# Reading an antibody–target interface, one substitution at a time

The target is the GpW protein from Hyphomicrobiales, or possibly one domain of it. GpW proteins are best known from bacteriophages, where they help join head to tail.

Target sequence: MSVDWTNPCARAAALRTAYFELLSGAGEVSIRHRSGETDREVSFAASDLGRLRQEMQSAEDACLVVSGRAPIRRRGSISAGRM

The starting design is an antibody Fv, a VH domain paired with a VL domain. The model could not place it on the target with any confidence, so its first contacts are unknown.

Starting design: VH: QVQLVQSGAEVKKPGSSVKVSCKASGGSFDDYLIGWVRQAPGQGLEWVGSVAPLLNMPNYARKFQGRVTITADKSSNIAYMELTSLRFEDTAVYYCARKWEGGGLGSSGPSGIAFDVWGQGTTVTVSS VL: QSALTQPPSASGSPGQSVTISCTGTYNDVERLYAVSWYQQHAGKVPKLMIFEDSKRPSGVPDRFSGSKSGNTASLTVSGLQAEDEADYYCSSRGSSDDLLVFGGGTKLTVL

The two are predicted to dock like this:
Amino acid sequence: MSVDWTNPCARAAALRTAYFELLSGAGEVSIRHRSGETDREVSFAASDLGRLRQEMQSAEDACLVVSGRAPIRRRGSISAGRM
Amino acid sequence: QVQLVQSGAEVKKPGSSVKVSCKASGGSFDDYLIGWVRQAPGQGLEWVGSVAPLLNMPNYARKFQGRVTITADKSSNIAYMELTSLRFEDTAVYYCARKWEGGGLGSSGPSGIAFDVWGQGTTVTVSS
Amino acid sequence: QSALTQPPSASGSPGQSVTISCTGTYNDVERLYAVSWYQQHAGKVPKLMIFEDSKRPSGVPDRFSGSKSGNTASLTVSGLQAEDEADYYCSSRGSSDDLLVFGGGTKLTVL
Repeated sequence: MSVDWTNPCARAAALRTAYFELLSGAGEVSIRHRSGETDREVSFAASDLGRLRQEMQSAEDACLVVSGRAPIRRRGSISAGRM
Repeated sequence: QVQLVQSGAEVKKPGSSVKVSCKASGGSFDDYLIGWVRQAPGQGLEWVGSVAPLLNMPNYARKFQGRVTITADKSSNIAYMELTSLRFEDTAVYYCARKWEGGGLGSSGPSGIAFDVWGQGTTVTVSS
Repeated sequence: QSALTQPPSASGSPGQSVTISCTGTYNDVERLYAVSWYQQHAGKVPKLMIFEDSKRPSGVPDRFSGSKSGNTASLTVSGLQAEDEADYYCSSRGSSDDLLVFGGGTKLTVL
């Protein structure tokens, strides 16, 4: 199933599932996604867990914004603004 | 250097519920999977389920589906396992454990789940 | 796979080698997922000895070794010592609903 990558809430949900699967010991997870008519696949290996968490949290923040909520502020971030 | 400290022993009647806590000290749960494993007297280890505390997202062994609820409170670094409709065969020591996250995570194929830090165990006795 | 089968007991004399097997009973892909091994002394909490089939955590002596071929994993304890007397459990991923399953355990006796 292809995830609508232009929808930050759909993207956040897919990244959340991938994060859980990696954390649970799957050696690699893949997400098939689309932006308009372009269909792609992104993969995460276990070594990517930290990067996946950051992408998930960024998508969660973007989902909050489109839903009319404030993004979550995370301590220690120097470049994470509201977007 | 994370330590997992569990709540004390419980004696329960059949049909009641128990909720066991597991607190991390010396570190945070955020990037770990917290698993629950039980061991009946004289028996082997049995998987109950897990939670990813950052997501508060659980997974339950099929045997316990519908009777177990596993949650985590990120602000306090406490995970919980609640088991309902207790039966005599639920008498066991219940362990919480943290998934190992050493630098060698799964560079070739599925890495699986391994638990390197264990709580001291919580004895739950179900008796009438 | 739905179950992991271990022999209920194993034994050896000091200095010998003992191998404990762990066999999956069902797997649609015909291969056992990544296997971990735990040691448990009587009255103690389990200790991780092997992860990812053959890797040792820091502090586990190299006389403990793990391997996996097809649907069977093995834990070998060489140079057997009295303190190795314990219960040993394998674990691996279960069915799609079970992230983990344990073998039934093997009581290792040092003669």

Residues are numbered sequentially along each chain, not by an antibody scheme. Each variant was compared with the running best, which was replaced only when a variant was predicted to bind better. Both the structures and the changes in binding described here are a computational model's predictions, not observations.

## 1. VH Asp31Trp + Ala52Val

The Asp31Trp + Ala52Val variant was built from the running best, here the starting design. Toward the target, it was predicted to be the weaker binder, so the starting design was kept. Asp31 lies in CDR-H1 and Ala52 in CDR-H2. Neither the old nor the new side chains could be placed reliably. One possible reason is the loss of Asp31's negative charge, since the target is rich in arginine, but the pair cannot be separated.

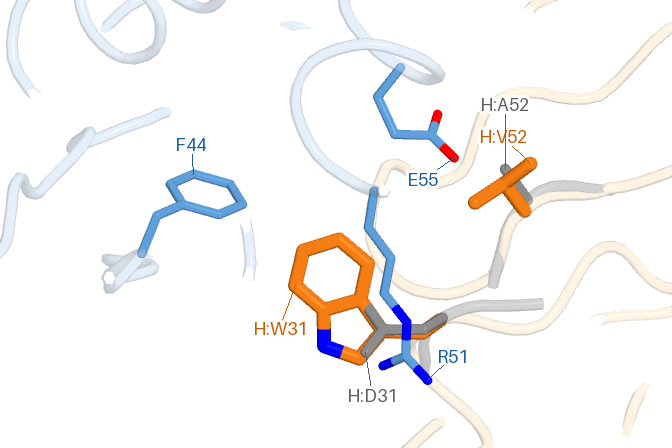
VH Asp31Trp + Ala52Val near target residues Phe44, Arg51 and Glu55, with old side chains in gray, new ones in orange, target residues in blue, and the old binder laid onto the new pose. Dashes in these pictures mark polar contacts in a single prediction; a bond that most other predictions lack is treated as absent in the text.

## 2. VH Asn59Ile

With Asn59Ile applied, binding to the target was presumably reduced, and the starting design remained the running best. Residue 59 is in CDR-H2. The substitution replaced a polar amide with a purely greasy, branched side chain. That loss of polarity may have been unwelcome, but without a dependable pose before or after, no contact can confirm it.

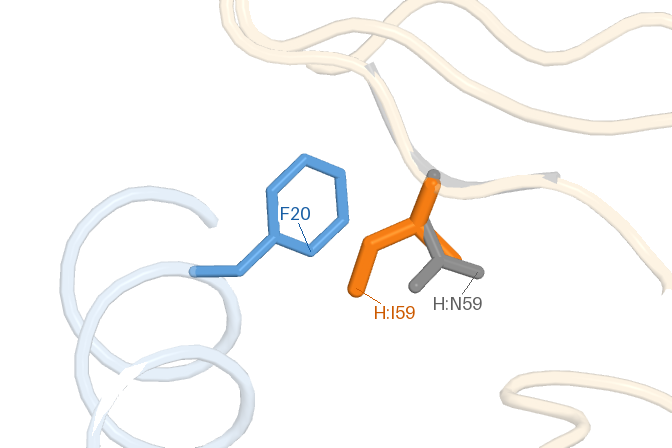
VH Asn59Ile near target residue Phe20, with the old binder laid onto the new pose.

## 3. VH Lys99Phe + Gly112Gln

Within the binder, the Lys99Phe + Gly112Gln change was predicted to decrease affinity for the target. The starting design was kept again. Both positions are in CDR-H3. Phenylalanine removed a positive charge, while glutamine put a side chain where glycine had none. Either could have hurt. The model gave no trustworthy contacts for any of these residues, so the cause stays open.

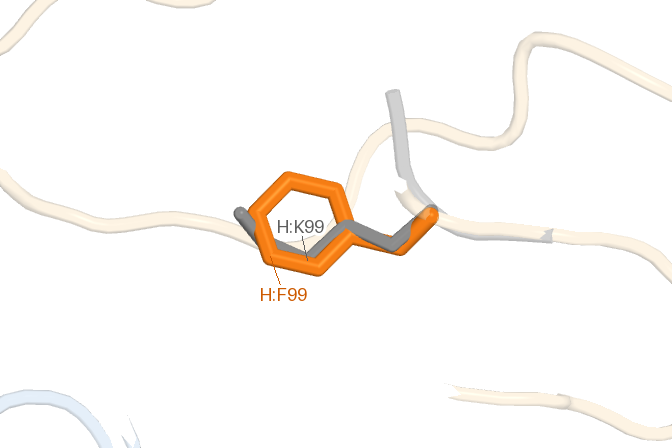
VH Lys99Phe, with the old binder laid onto the new pose and no target residue close enough to be drawn.

## 4. VH Leu33Ser + Glu101Ile

The binder with Leu33Ser + Glu101Ile was predicted to underperform the running best, still the starting design. Leu33, in CDR-H1, became small and polar. Glu101, in CDR-H3, became greasy and lost its charge. The two substitutions thus moved polarity in opposite directions at two sites. With the poses uncertain on both sides, the contacts do not say which one mattered.

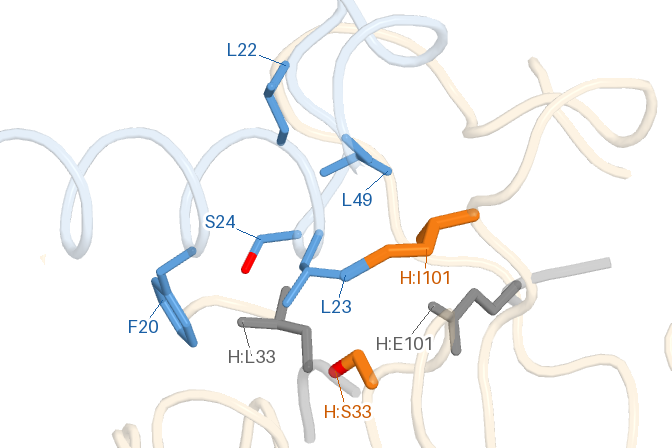
VH Leu33Ser + Glu101Ile near target residues Phe20, Leu22, Leu23, Ser24 and Leu49.

## 5. VH Glu101Asn + Pro110Gly

The predicted verdict on Glu101Asn + Pro110Gly was improved binding, and this variant became the running best. Both residues are in CDR-H3. Asn101 now lightly touched the target's Leu49, while Gly110 made no lasting contact. Asparagine is polar but uncharged, which may sit more easily beside a leucine than glutamate does. Glycine is more flexible than proline, so it could also have helped the loop settle. The pair was tested only together, and the credit cannot be divided.

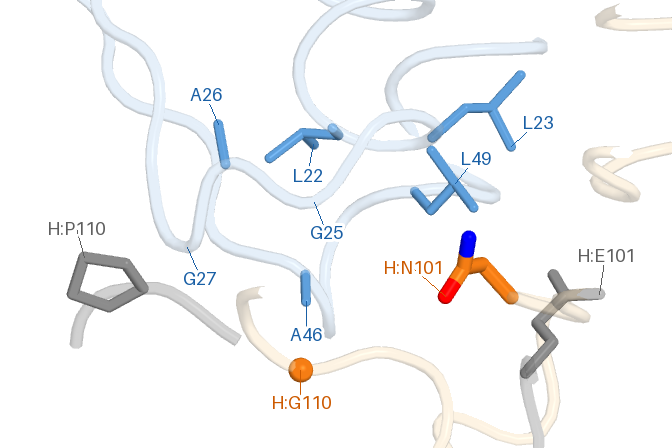
VH Glu101Asn + Pro110Gly near target residues including Leu22, Gly25, Ala46 and Leu49.

## 6. VH Asp30Glu

Computed for Asp30Glu vs. the running best, the outcome was negative for binding, and the substitution was not carried forward. In CDR-H1 of the running best, Asp30 made only a glancing contact with the target's Arg53. Glutamate keeps the negative charge and is slightly longer, so a gain would have been reasonable to expect. Instead, the model no longer placed this residue with confidence, and the contacts do not explain the loss.

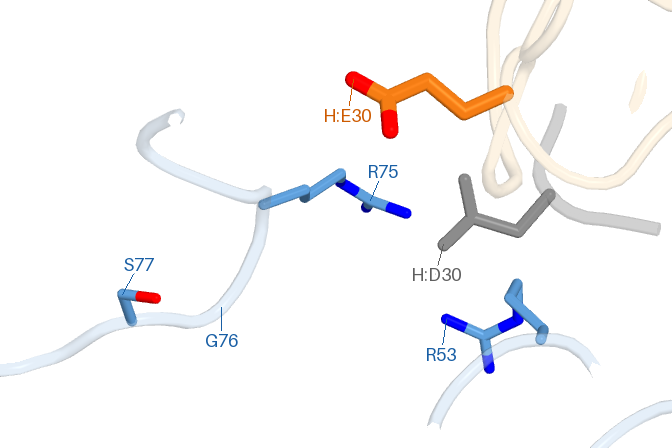
VH Asp30Glu near target residues Arg53, Arg75, Gly76 and Ser77.

## 7. VH Pro58Ala

The Pro58Ala variant was built from the running best. Toward the target, it was predicted to be the stronger binder, and it became the new running best. Pro58, in CDR-H2, had made no lasting contact. Ala58 lightly touched the target's Phe20. The change also had a cost: VH Asp31 lost its contacts with the target's Leu49 and Arg53. Replacing rigid proline with small alanine may have let the loop fit better, though one light contact is thin evidence.

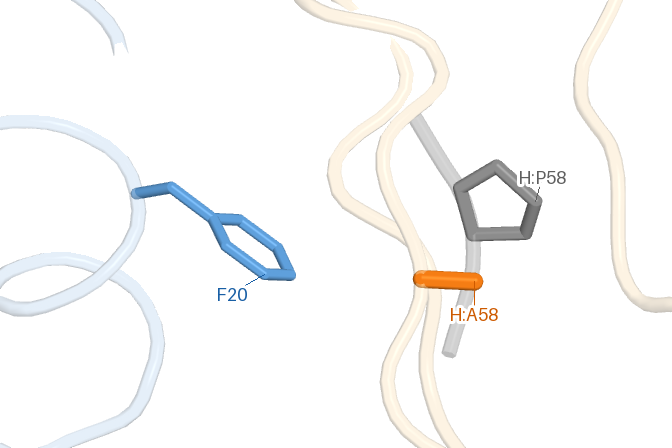
VH Pro58Ala near target residue Phe20.

## 8. VH Leu55Tyr

With Leu55Tyr applied, binding to the target was presumably reduced, and by a large margin. The running best was unchanged. In CDR-H2, Leu55 had lain against the target's Arg16, Tyr19, Phe20 and Met56, while its backbone hydrogen-bonded to Arg16. Tyr55 kept Arg16 and Met56 and added Glu60, but lost Tyr19, Phe20 and the hydrogen bond. The whole pose shifted. VH Asp30 gained a backbone hydrogen bond to Tyr19, while VH Asn101 lost its packing on Leu49. Tyrosine was probably too bulky for the space leucine had filled.

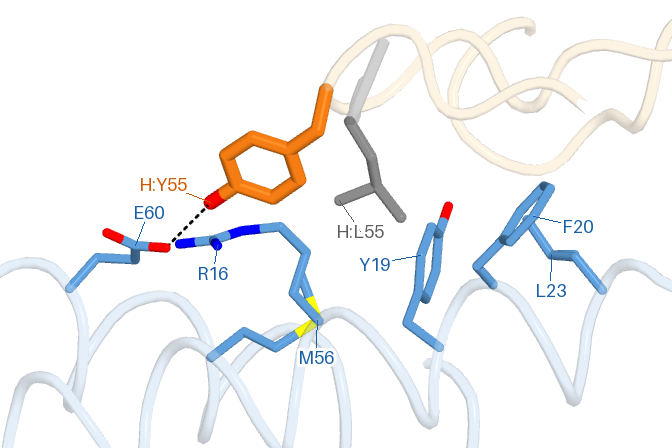
VH Leu55Tyr near target residues including Arg16, Tyr19, Phe20, Met56 and Glu60.

## 9. VH Leu33Glu + Gly112Arg

Within the binder, the Leu33Glu + Gly112Arg change was predicted to decrease affinity for the target greatly. The running best was kept. Leu33, in CDR-H1, had lightly touched the target's Leu23 and Ser24. Gly112, in CDR-H3, had shared a backbone-to-backbone hydrogen bond with Gly25. Neither replacement could be placed with confidence. Glutamate's charge probably suits a leucine neighbor poorly, but arginine's bulk arrived at the same time, so this variant alone cannot assign the blame.

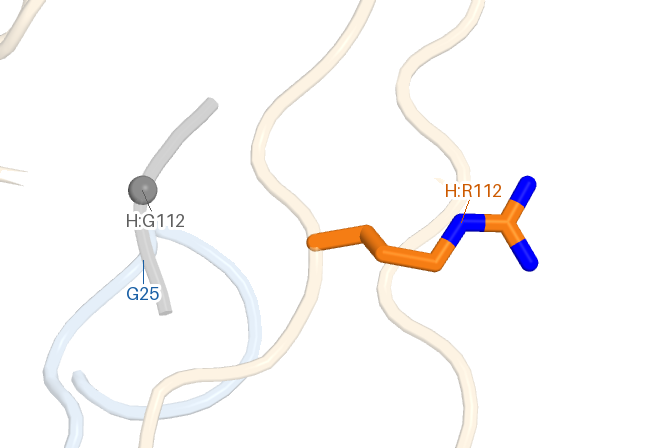
VH Gly112Arg near target residue Gly25, with the variant laid onto the earlier design's pose.

## 10. VH Asn59Phe

The binder with Asn59Phe was predicted to underperform the running best by a wide margin, and it was set aside. Asn59, in CDR-H2, had packed on the target's Phe20. An aromatic partner for an aromatic residue sounds attractive, yet the model lost its confident placement of this position. Together with the earlier isoleucine result, this suggests that a greasy side chain is a poor replacement for the polar asparagine here.

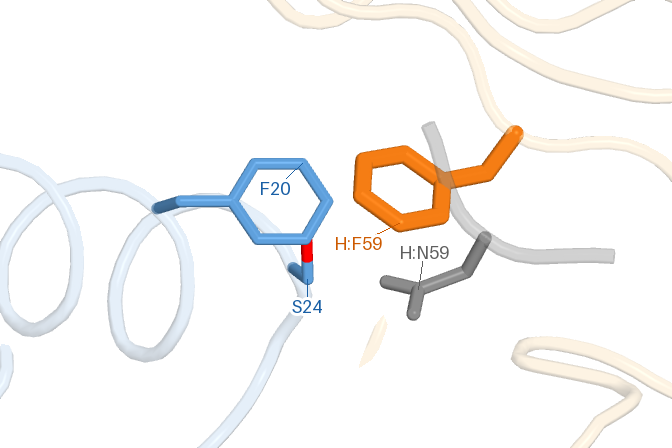
VH Asn59Phe near target residues Phe20 and Ser24.

## 11. VH Asn59Arg

The predicted verdict on Asn59Arg was essentially unchanged binding. With no gain, the running best stayed as it was. Arg59 still packed on the target's Phe20, as Asn59 had, although the overall pose shifted. Arginine is much larger than asparagine and positively charged, but it is also polar. That fits the idea that polarity matters more than size at this position.

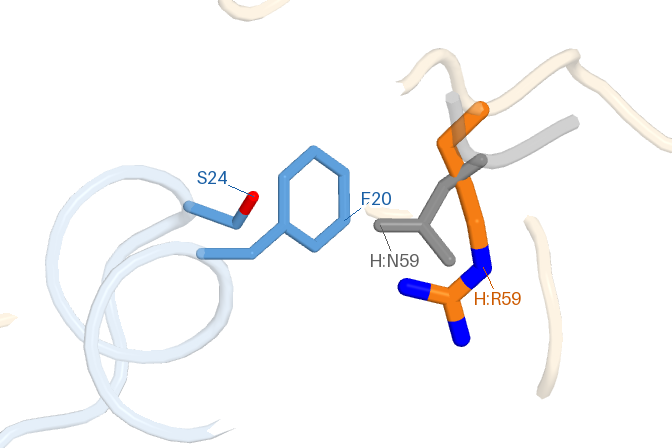
VH Asn59Arg near target residues Phe20 and Ser24.

## 12. VH Leu55Gln + Gly112Leu

Computed for Leu55Gln + Gly112Leu vs. the running best, the outcome was strongly negative for binding. The running best was kept. The substitutions put at risk both Leu55's broad packing and backbone hydrogen bond to Arg16 in CDR-H2, and Gly112's backbone pairing with Gly25 in CDR-H3. Neither new residue had a reliable position. Glutamine is less suited than leucine to greasy surroundings, and leucine is bulkier than glycine, but their effects cannot be separated.

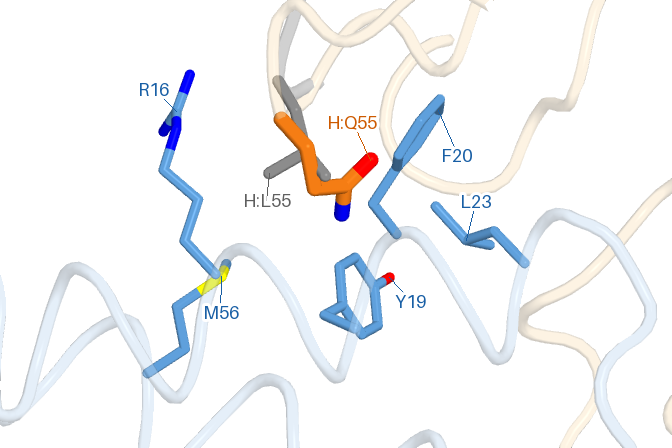
VH Leu55Gln near target residues including Arg16, Tyr19, Phe20 and Met56, with the variant laid onto the earlier design's pose.

## 13. VH Gly112Arg

The Gly112Arg variant was built from the running best. Toward the target, it was predicted to be the weaker binder, and the running best did not change. Here the CDR-H3 substitution stood alone. Arg112 packed on the target's Gly25 and Gly27, but the backbone-to-backbone hydrogen bond with Gly25 was gone. The larger side chain probably kept the two backbones from pairing, and the new packing did not make up for it.

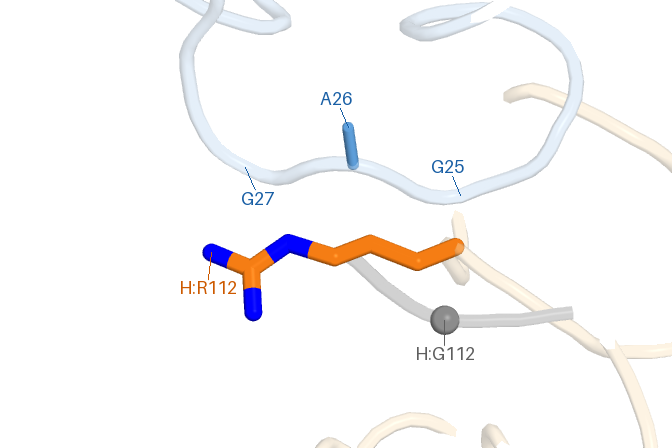
VH Gly112Arg near target residues Gly25, Ala26 and Gly27.

## 14. VH Asp30Glu, on the current running best

With Asp30Glu applied, binding to the target was presumably enhanced, and this variant became the running best. The same substitution had been tested before Pro58Ala was in place, and had then looked worse. This time, Glu30 formed a salt bridge with the target's Arg53, where Asp30 had only grazed it, and VH Leu33 gained packing on Leu23. Opposite charges attract, and glutamate's extra length may have helped it reach. The reversal suggests that the benefit depends on the rest of the binder.

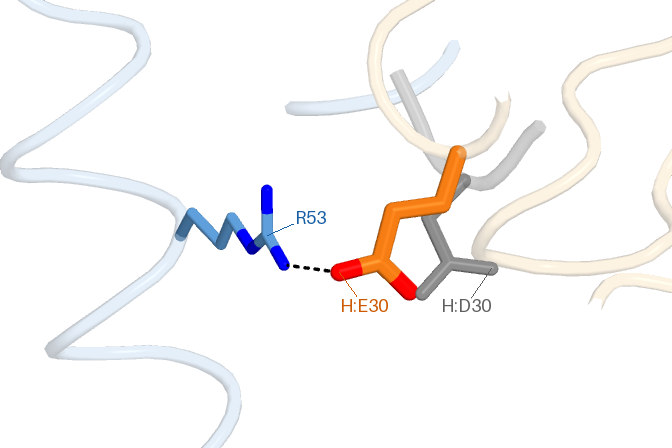
VH Asp30Glu near target residue Arg53.

## 15. VH Gly104Gln + VL Ala34Ser

Within the binder, the VH Gly104Gln + VL Ala34Ser change was predicted to increase affinity for the target, and the variant became the running best. Gly104 is in CDR-H3 and Ala34 in CDR-L1. Neither position made a lasting contact with the target before or after. The contacts therefore do not explain the gain, and it cannot be assigned to either substitution.

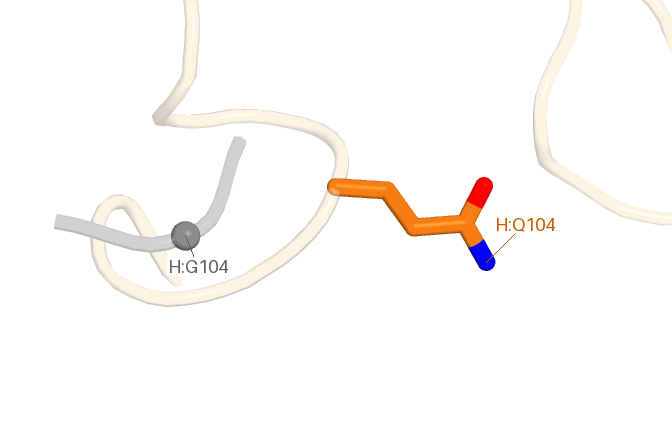
VH Gly104Gln, with the old binder laid onto the new pose and no target residue close enough to be drawn.

## The final design

The overall best was the last variant, which combined VH Asp30Glu, Pro58Ala, Glu101Asn, Gly104Gln and Pro110Gly with VL Ala34Ser. It was predicted to bind far better than the starting design, and the model now placed it with confidence.

Final design: VH: QVQLVQSGAEVKKPGSSVKVSCKASGGSFEDYLIGWVRQAPGQGLEWVGSVAPLLNMANYARKFQGRVTITADKSSNIAYMELTSLRFEDTAVYYCARKWNGGQLGSSGGSGIAFDVWGQGTTVTVSS VL: QSALTQPPSASGSPGQSVTISCTGTYNDVERLYSVSWYQQHAGKVPKLMIFEDSKRPSGVPDRFSGSKSGNTASLTVSGLQAEDEADYYCSSRGSSDDLLVFGGGTKLTVL

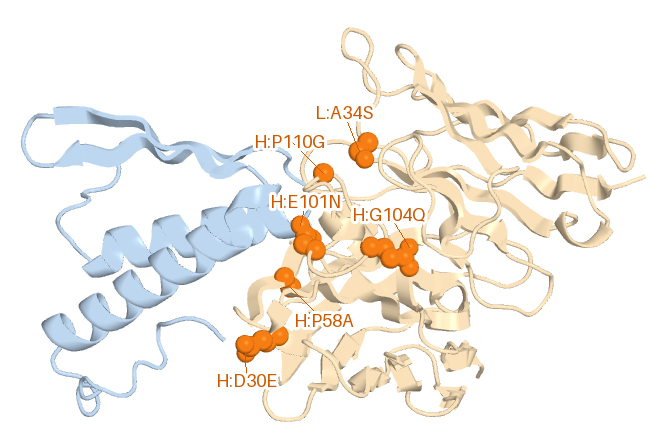
The whole final complex, with the target in pale blue, the binder in pale orange, and side chains that differ from the start as orange spheres.

## What this target wants from a binder

The predicted interface is carried by VH, mostly against target helices. In CDR-H2, the predictions favor a greasy core: Leu54 and Leu55 pack around Tyr19 and Met56, while Ala52 and Met57 meet Phe20. Leu55 looks especially demanding. Tyrosine alone was strongly disfavored, and glutamine fared badly in a pair. At position 59, polar asparagine or arginine is favored over isoleucine or phenylalanine.

In CDR-H1, negative charge suits Arg53, which forms salt bridges with both Glu30 and Asp31 in the final model. Glutamate at position 30 helped only in the later background. Leu33 packs on Leu23, and both polar replacements lost, though only in pairs. Glu33 with Arg112 looked worse than Arg112 alone, which hints that charge at position 33 is harmful.

In CDR-H3, Gly112 is best left without a side chain, so that its backbone can pair with Gly25. Arginine alone weakened predicted binding, and glutamine and leucine lost in pairs. Lys99's side chain hydrogen-bonds to the backbone of Leu23, so a polar group there seems sensible, though its only replacement was tested in a pair. Asn101 packs on Leu49 and is a reasonable choice, with the same caution.

Overall, the predictions favor greasy side chains against the helices, acidic ones near Arg53 and a bare glycine beside Gly25. They warn against bulk at positions 55 and 112, and against greasy replacements at position 59.